Interviewer: The target is a STAS domain-containing protein from unclassified Candidatus Rokubacteria: MPWTLEPGRDAVRLTLSEQVDVVEAADLHRVLTELVHDRRGVAIDMSACAAIDCTTLQLLLAFRHARASGGASTTVTVAPGPVADTLRRLGLQALIGARA

The starting design is a 94-residue minibinder: MREEIEKKAKELEREVVEKDEYRAEIRLFKDEDGEVYVFEDIYDKDEDKPVLQNLFRSKDEDFAMFLAKGFLKFFEISDDPEDIVEFNKELFSR

Modelled complex:
């Protein structure tokens, strides 16, 4: 399983595995589609991910945009390291929310 | 391969976003077997040729559309479209 889903009363947590690639992207899209209209906040945890590819970025950006259009919150958490550095280099710090 | 898809598949969607000297374009095609192809392209207007050409395929049309919109959003919010090109090169170099 490239992810785990932990639904809660007030929020849903989606934890991504070490690596998600194009072959697994359709499965990720399916779970994101189930969550896109969920009224609970969605927290995507990428802290176990050592890398991120272009397909995963596109899915997360499309997902966050669609949920924001409906007024729903989406947060993305990454560990310090390569993924965080990649997002910063690409100018995508807003994807990981308002970090302190 | 792109030429064959363009000749025989039905174009479902095309959308263009421009930013500075770059133009990003998505095109979705569906063939007779129901396979959907997503072309994700970035062109440098000054050189009149592509700097990025991605092709994805899926039997799920909604997934293909979702992915394509994510690409355009990525292009829109990135600081410099060349960073997307460099990012793709790094993935293939590893």
């Amino acid at each position: 399983m490239p992810w785990t889903l932990e639904p809660g009363r007030d929020a849903v947590r989606l934890t991504l595995s070490e690596q998600v690639d194009v072959v697994e992207a359709a499965d990720l899209h399916r779970v994101l589609t189930e969550l896109v209209h969920d009224r609970r906040g969605v927290a995507i945890d990428m802290s176990a991910c050592a890398a991120i590819d272009c397909t995963t970025l596109q899915l997360l950006l499309a997902f966050r945009h669609a949920r924001a259009s409906g007024g729903a919150s989406t947060t993305v958490t990454v560990a310090p390291g390569p993924v965080a550095d990649t997002l910063r280099r690409l100018g995508l710090q807003a994807l990981i929310g308002a970090r302190a | 391969m792109r030429e064959e898809i363009e000749k025989k598949a039905k174009e479902l969607e095309r959308e263009v976003v421009e930013k500075d000297e770059y133009r990003a374009e998505i095109r979705l095609f569906k063939d007779e077997d129901g396979e959907v192809y997503v072309f994700e392209d970035i062109y440098d207007k000054d050189e009149d040729k592509p700097v990025l050409q991605n092709l994805f395929r899926s039997k799920d049309e909604d997934f293909a559309m979702f992915l394509a919109k994510g690409f355009l959003k990525f292009f829109e919010i990135s600081d410099d479209p060349e960073d997307i090109v460099e990012f793709n090169k790094e993935l293939f170099s590893r």

Where do they meet?

Designer: The binder's second helix lies across target helices bearing His29, Gln58, Leu59, Leu61 and His65. Its third helix covers target Cys54 and Leu90, with binder Glu90 forming a salt bridge to target Arg89. All structures and outcomes here are computed rather than measured.

Interviewer: What happens on changing binder phenylalanine 71 to tyrosine?

Designer: Predicted binding is far weaker. Phe71, in the second helix, rests against target Gln58. The added hydroxyl may be hard to accommodate, but the variant has no reliable placement to inspect. The start remains the running best.

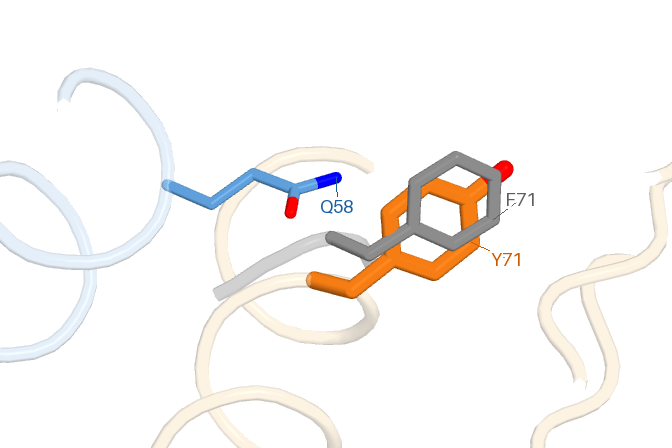
Phenylalanine 71 to tyrosine beside target Gln58, with the old side chain gray, the new one orange and target residues blue. In every panel, a dashed line is a polar contact in that particular model; the text counts only contacts that most of the models share.

Interviewer: And lysine 73 to leucine, in the same helix?

Designer: This is a better predicted binder and becomes the running best. Lysine touches target His65, while leucine also reaches target Leu61. The gain may come from that hydrophobic contact, or from removing a positive charge near target Arg64.

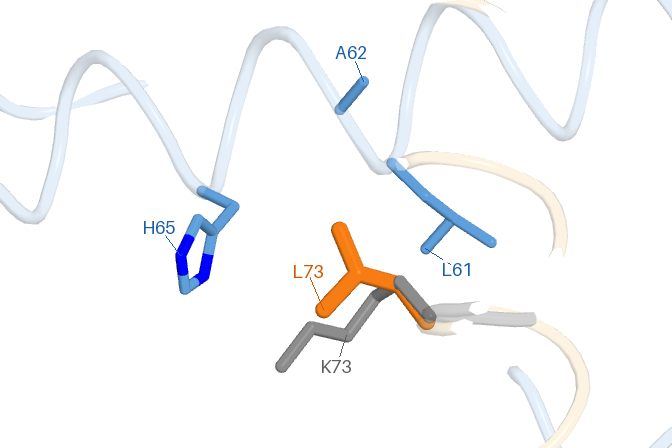
Lysine 73 to leucine, with target Leu61, Ala62 and His65.

Interviewer: What about phenylalanine 63 to leucine, phenylalanine 87 to tyrosine and asparagine 88 to leucine?

Designer: The design scores above the running best, so all three carry forward. Binder Leu63 keeps target Ala26 and His29 but gives up Ala25 and Leu59. In the third helix, Tyr87 packs less widely but hydrogen-bonds to the backbone of target Cys54, which binder position 88 only grazes either way. The binder's loop residues Ser78 and Asp79 also gain bonds to the target backbone at Leu90 and Gly91. No single edit can take the credit.

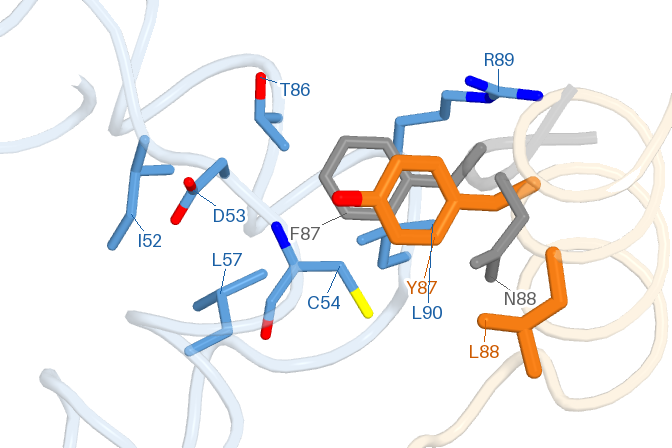
Phenylalanine 87 to tyrosine and asparagine 88 to leucine, near target Cys54 and Leu90.

Interviewer: How does isoleucine 84 to threonine fare?

Designer: Predicted binding is weaker, so isoleucine stays. From the third helix it nestles against target Leu90 and Leu92, whereas threonine only brushes Leu90. A smaller, polar side chain probably covers those leucines less well. Binder Tyr87 also loses its hydrogen bond.

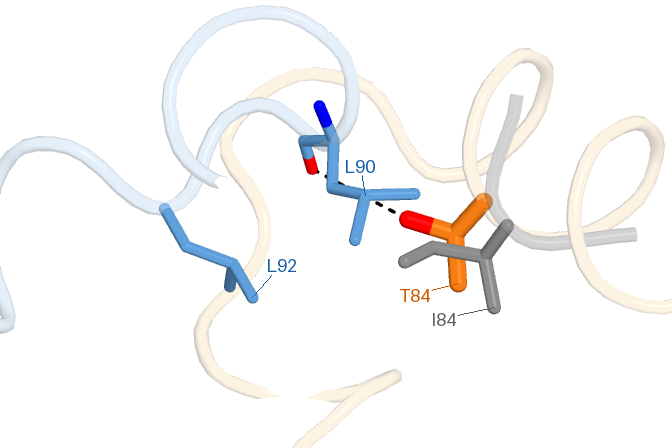
Isoleucine 84 to threonine, with target Leu90 and Leu92.

Interviewer: Take glycine 70 to isoleucine, leucine 73 to tyrosine and isoleucine 77 to valine.

Designer: That is a far poorer predicted binder, and it is dropped. In the running best, Leu73 and Ile77 both meet target Leu61, while Gly70 lies just off target Gln58, Leu61 and Ala62. Bulk in place of glycine could push the helices apart, but with three edits and no dependable arrangement, that is a guess.

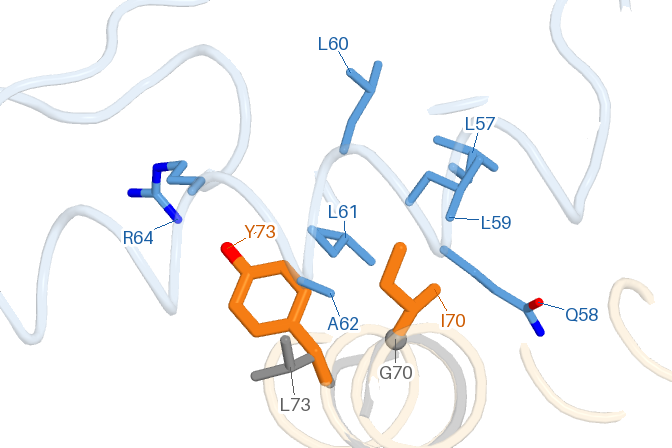
Glycine 70 to isoleucine and leucine 73 to tyrosine, overlaid on the earlier design's pose near target Gln58, Leu61 and Ala62.

Interviewer: What does serine 78 to tyrosine do?

Designer: It scores far below the running best, so serine stays. Tyrosine leans on target Leu90 instead of hydrogen-bonding to its backbone, and binder Asp79 loses its bond to target Gly91. This loop seems to need a close approach that a large ring prevents.

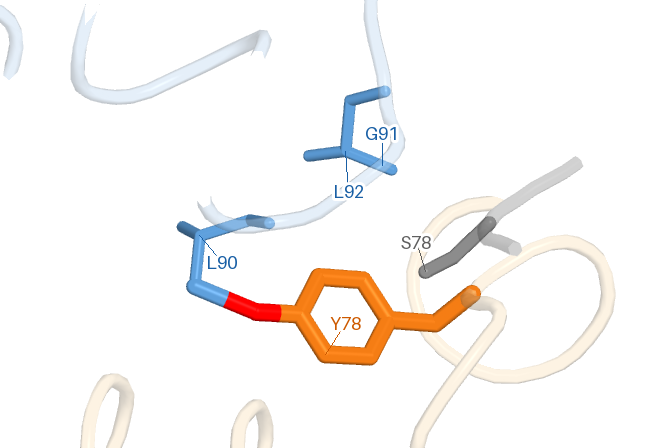
Serine 78 to tyrosine, with target Leu90, Gly91 and Leu92.

Interviewer: And phenylalanine 66 to tryptophan, in the second helix?

Designer: Predicted binding is stronger, making this the running best. Tryptophan keeps phenylalanine's contacts with target His29, Leu59, Ala62 and Phe63 and extends to Leu32, Thr33 and Val36. The larger ring appears to fill this mostly hydrophobic hollow more completely. Binder Asp62 also gains a hydrogen bond to target His29.

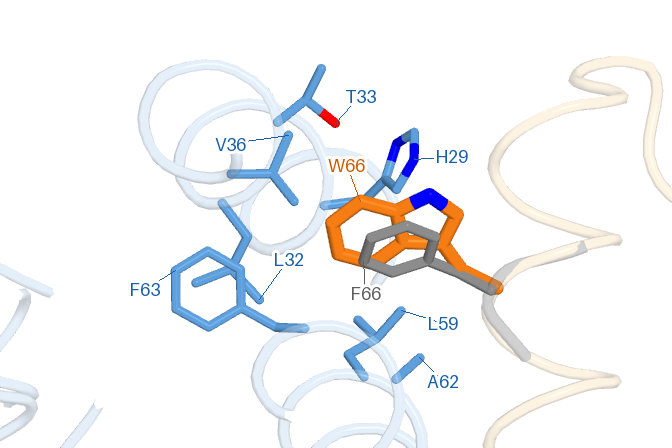
Phenylalanine 66 to tryptophan among target His29, Leu32, Thr33, Val36 and Phe63.

Interviewer: What about leucine 73 to glutamate?

Designer: It scores about level, and leucine stays. Glutamate still touches target Leu61 and His65, adding a hydrogen bond to the latter and a salt bridge to target Arg64, while binder Lys69 loses its contact with that histidine. The cost of stripping water from a charge may offset the new bonds.

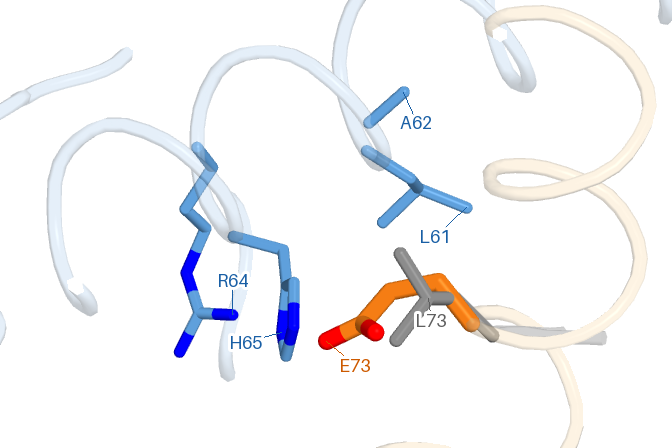
Leucine 73 to glutamate, with target Leu61, Arg64 and His65.

Interviewer: And isoleucine 84 to methionine?

Designer: The design is a poorer predicted binder and is set aside. Isoleucine sits against target Leu90, which methionine scarcely reaches, and binder Phe74 and Tyr87 lose touch with target Cys54. The flexible chain may fit these particular surroundings less snugly.

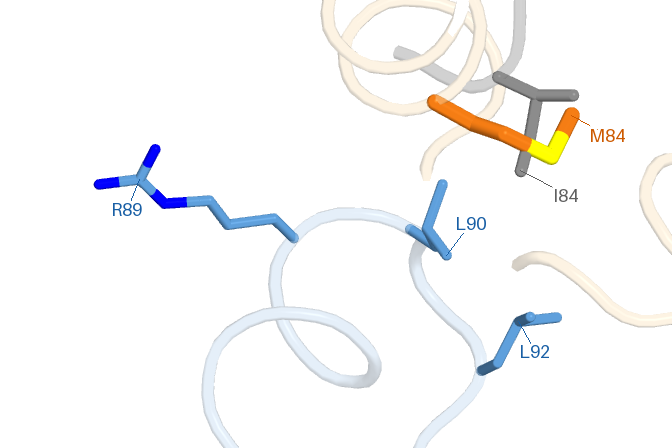
Isoleucine 84 to methionine, with target Arg89, Leu90 and Leu92.

Interviewer: Consider aspartate 62 to threonine, leucine 63 to serine, phenylalanine 71 to asparagine and isoleucine 77 to threonine.

Designer: Predicted binding is much weaker, and none is kept. The edits remove the aspartate bonded to target His29 and put small polar groups where hydrophobic ones face target Ala26, Gln58 and Leu92. The second helix plausibly loses too much nonpolar surface, though no trustworthy complex emerges to show it.

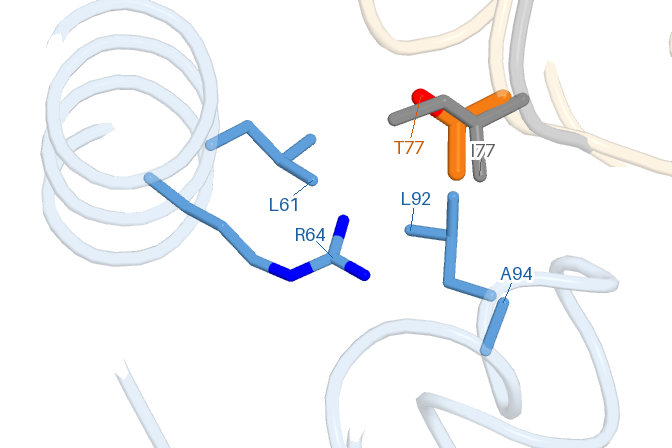
Isoleucine 77 to threonine, with target Leu61, Arg64 and Leu92.

Interviewer: How about glutamate 35 to isoleucine, phenylalanine 74 to methionine, aspartate 80 to asparagine and isoleucine 84 to methionine?

Designer: This design scores above the running best and replaces it. Binder Met74 keeps target Cys54, Leu57, Gln58 and Leu61 but releases Leu92, which binder Met84 now touches along with target Leu90. In the loop, Asn80 hydrogen-bonds to the backbone of target Arg89, where aspartate only skims the surface. Binder position 35, on a strand, makes no lasting contact either way. Since Met84 alone is unfavorable, the methionines may complement each other, but nothing isolates that pairing.

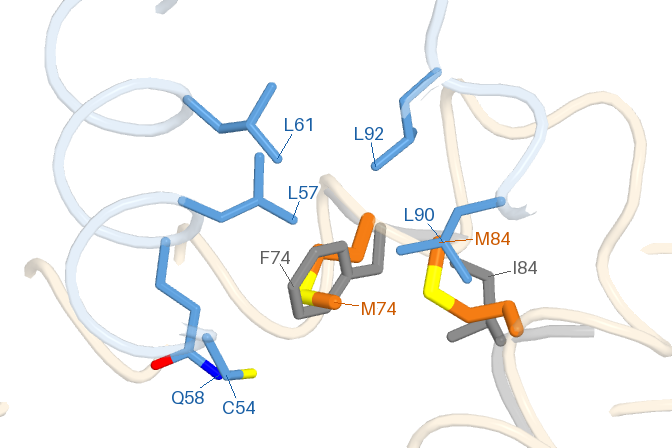
Phenylalanine 74 to methionine and isoleucine 84 to methionine, with target Leu57, Leu61, Leu90 and Leu92.

Interviewer: What follows from isoleucine 77 to serine, serine 78 to phenylalanine and tyrosine 87 to phenylalanine?

Designer: Predicted binding is weaker, so the running best stands. Binder position 77 shifts from target Leu92 to Leu90, and position 87 leaves target Cys54 for Thr86 and Arg89. Binder Phe78 touches target Leu90, but the loop's hydrogen bonds to the target backbone disappear. That again suggests a ring at 78 is unwelcome, though the other edits may contribute.

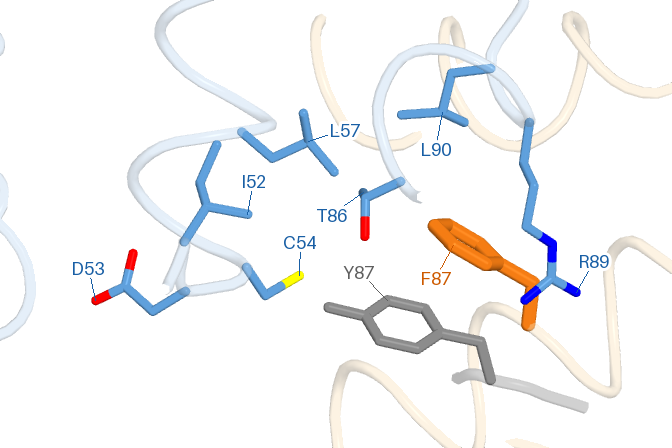
Tyrosine 87 to phenylalanine, with target Cys54, Thr86, Arg89 and Leu90.

Interviewer: And aspartate 60 to asparagine, leucine 63 to tryptophan, phenylalanine 71 to arginine and methionine 84 to threonine?

Designer: Predicted binding is about unchanged, and none carries forward. Binder Trp63 adds target Ala25, Thr55 and Leu59, while binder position 60 loses a faint contact with target His29. Binder Arg71 hydrogen-bonds to target Gln58, so phenylalanine is not indispensable there. Binder Thr84 trades leucine packing for a bond to the backbone of target Leu90. Gains and losses may cancel.

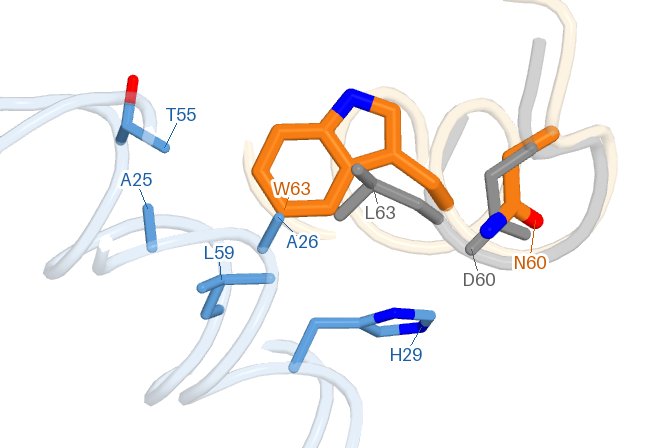
Leucine 63 to tryptophan and aspartate 60 to asparagine, with target Ala25, His29 and Leu59.

Interviewer: Take lysine 49 to glutamate, lysine 69 to aspartate and aspartate 83 to serine.

Designer: The design roughly ties with the running best, which stays. Binder position 49 has no stable contact, and position 69 leaves target His65 for a light touch on Ala62. Binder Ser83 bonds to the backbone of target Arg89 as binder Asn80 lets go, perhaps an even exchange.

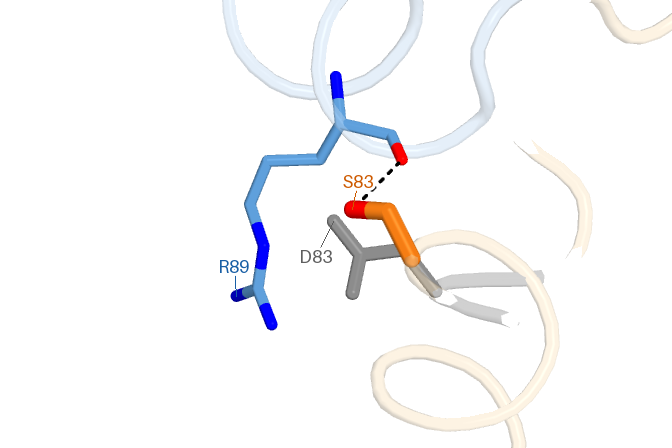
Aspartate 83 to serine beside target Arg89.

Interviewer: What about tryptophan 66 to arginine, leucine 67 to phenylalanine, leucine 73 to arginine and glutamate 90 to glutamine?

Designer: It is a far poorer predicted binder and is discarded. Binder Arg66 retains only target His29 and Ala62. Binder Arg73 bonds to target His65 but loses Leu61, and binder Gln90 forfeits the salt bridge. Binder Phe67 adds target Thr55, apparently too little to repay the lost hydrophobic coverage and charge pairing.

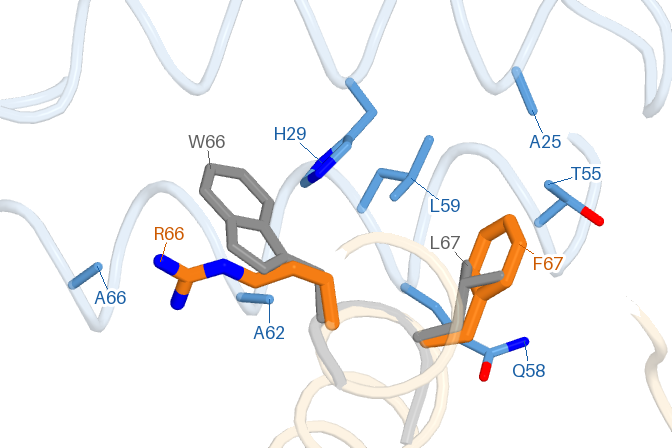
Tryptophan 66 to arginine and leucine 67 to phenylalanine, with target His29, Thr55, Leu59 and Ala62.

Interviewer: And phenylalanine 56 to glutamine, alanine 68 to glycine and leucine 73 to glutamate?

Designer: This scores on a par with the running best and is not adopted. On a binder strand, Gln56 gains a hydrogen bond to target Gln58, while binder position 68 stays out of contact. Binder Glu73 again bonds to target Arg64 and His65, but binder Met74 loses target Cys54 and Gln58. Added polar bonds may merely balance lost packing.

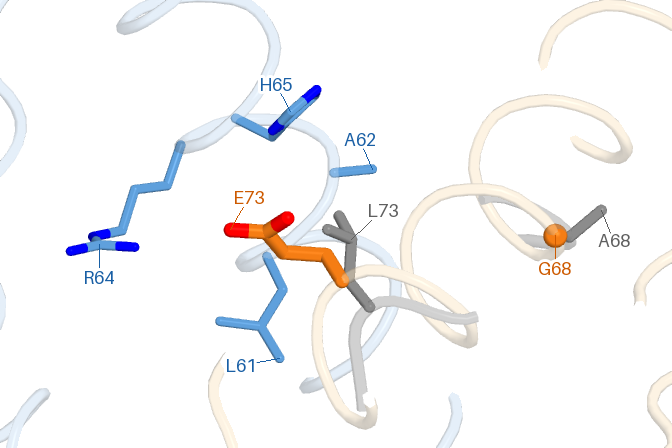
Leucine 73 to glutamate and alanine 68 to glycine, with target Leu61, Arg64 and His65.

Interviewer: How do leucine 63 to alanine, aspartate 79 to leucine and glutamate 86 to arginine fare?

Designer: Together they score below the running best and are dropped. Binder Ala63 loses target Ala26, while binder Leu79 preserves the backbone bond to target Gly91. Binder Arg86 makes no lasting contact, and target Arg89 parts from binder Asn80, Asp83 and Glu90, possibly repelled by the new positive charge.

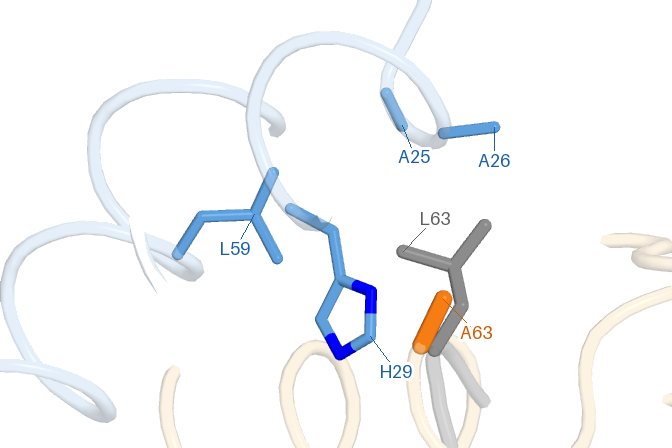
Leucine 63 to alanine, with target Ala25, Ala26, His29 and Leu59.

Interviewer: Which design is best overall?

Designer: The one carrying Ile35, Leu63, Trp66, Leu73, Met74, Asn80, Met84, Tyr87 and Leu88. It is a far better predicted binder than the start, with a confidently modelled interface: MREEIEKKAKELEREVVEKDEYRAEIRLFKDEDGIVYVFEDIYDKDEDKPVLQNLFRSKDEDLAMWLAKGFLLMFEISDNPEDMVEYLKELFSR

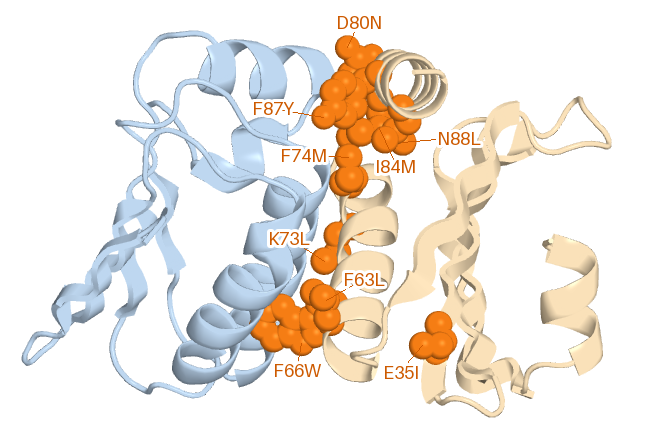
The whole final complex, target pale blue and binder pale orange, with side chains that differ from the start as orange spheres.

Interviewer: What does this target want from a binder?

Designer: The predictions favor a hydrophobic face on the second helix. Tryptophan at 66, reaching target Leu32 and Val36, and leucine at 73, against target Leu61, each help alone, and glutamate serves about equally at 73. Nonpolar side chains at binder 74, 77 and 84 cover the target's leucines, though the methionines are supported only in combination.

They also favor a loop with Ser78 that hydrogen-bonds to the target backbone from Arg89 to Gly91. Combined edits suggest keeping binder Tyr87 by target Cys54 and binder Glu90 by target Arg89.

They disfavor tyrosine at binder 71 and aromatic rings at 78, and less certainly bulk at 70, arginine at 66 or 86, and small polar residues across the helix face. Extra hydrogen bonds do not reliably strengthen predicted binding when packing is lost in exchange.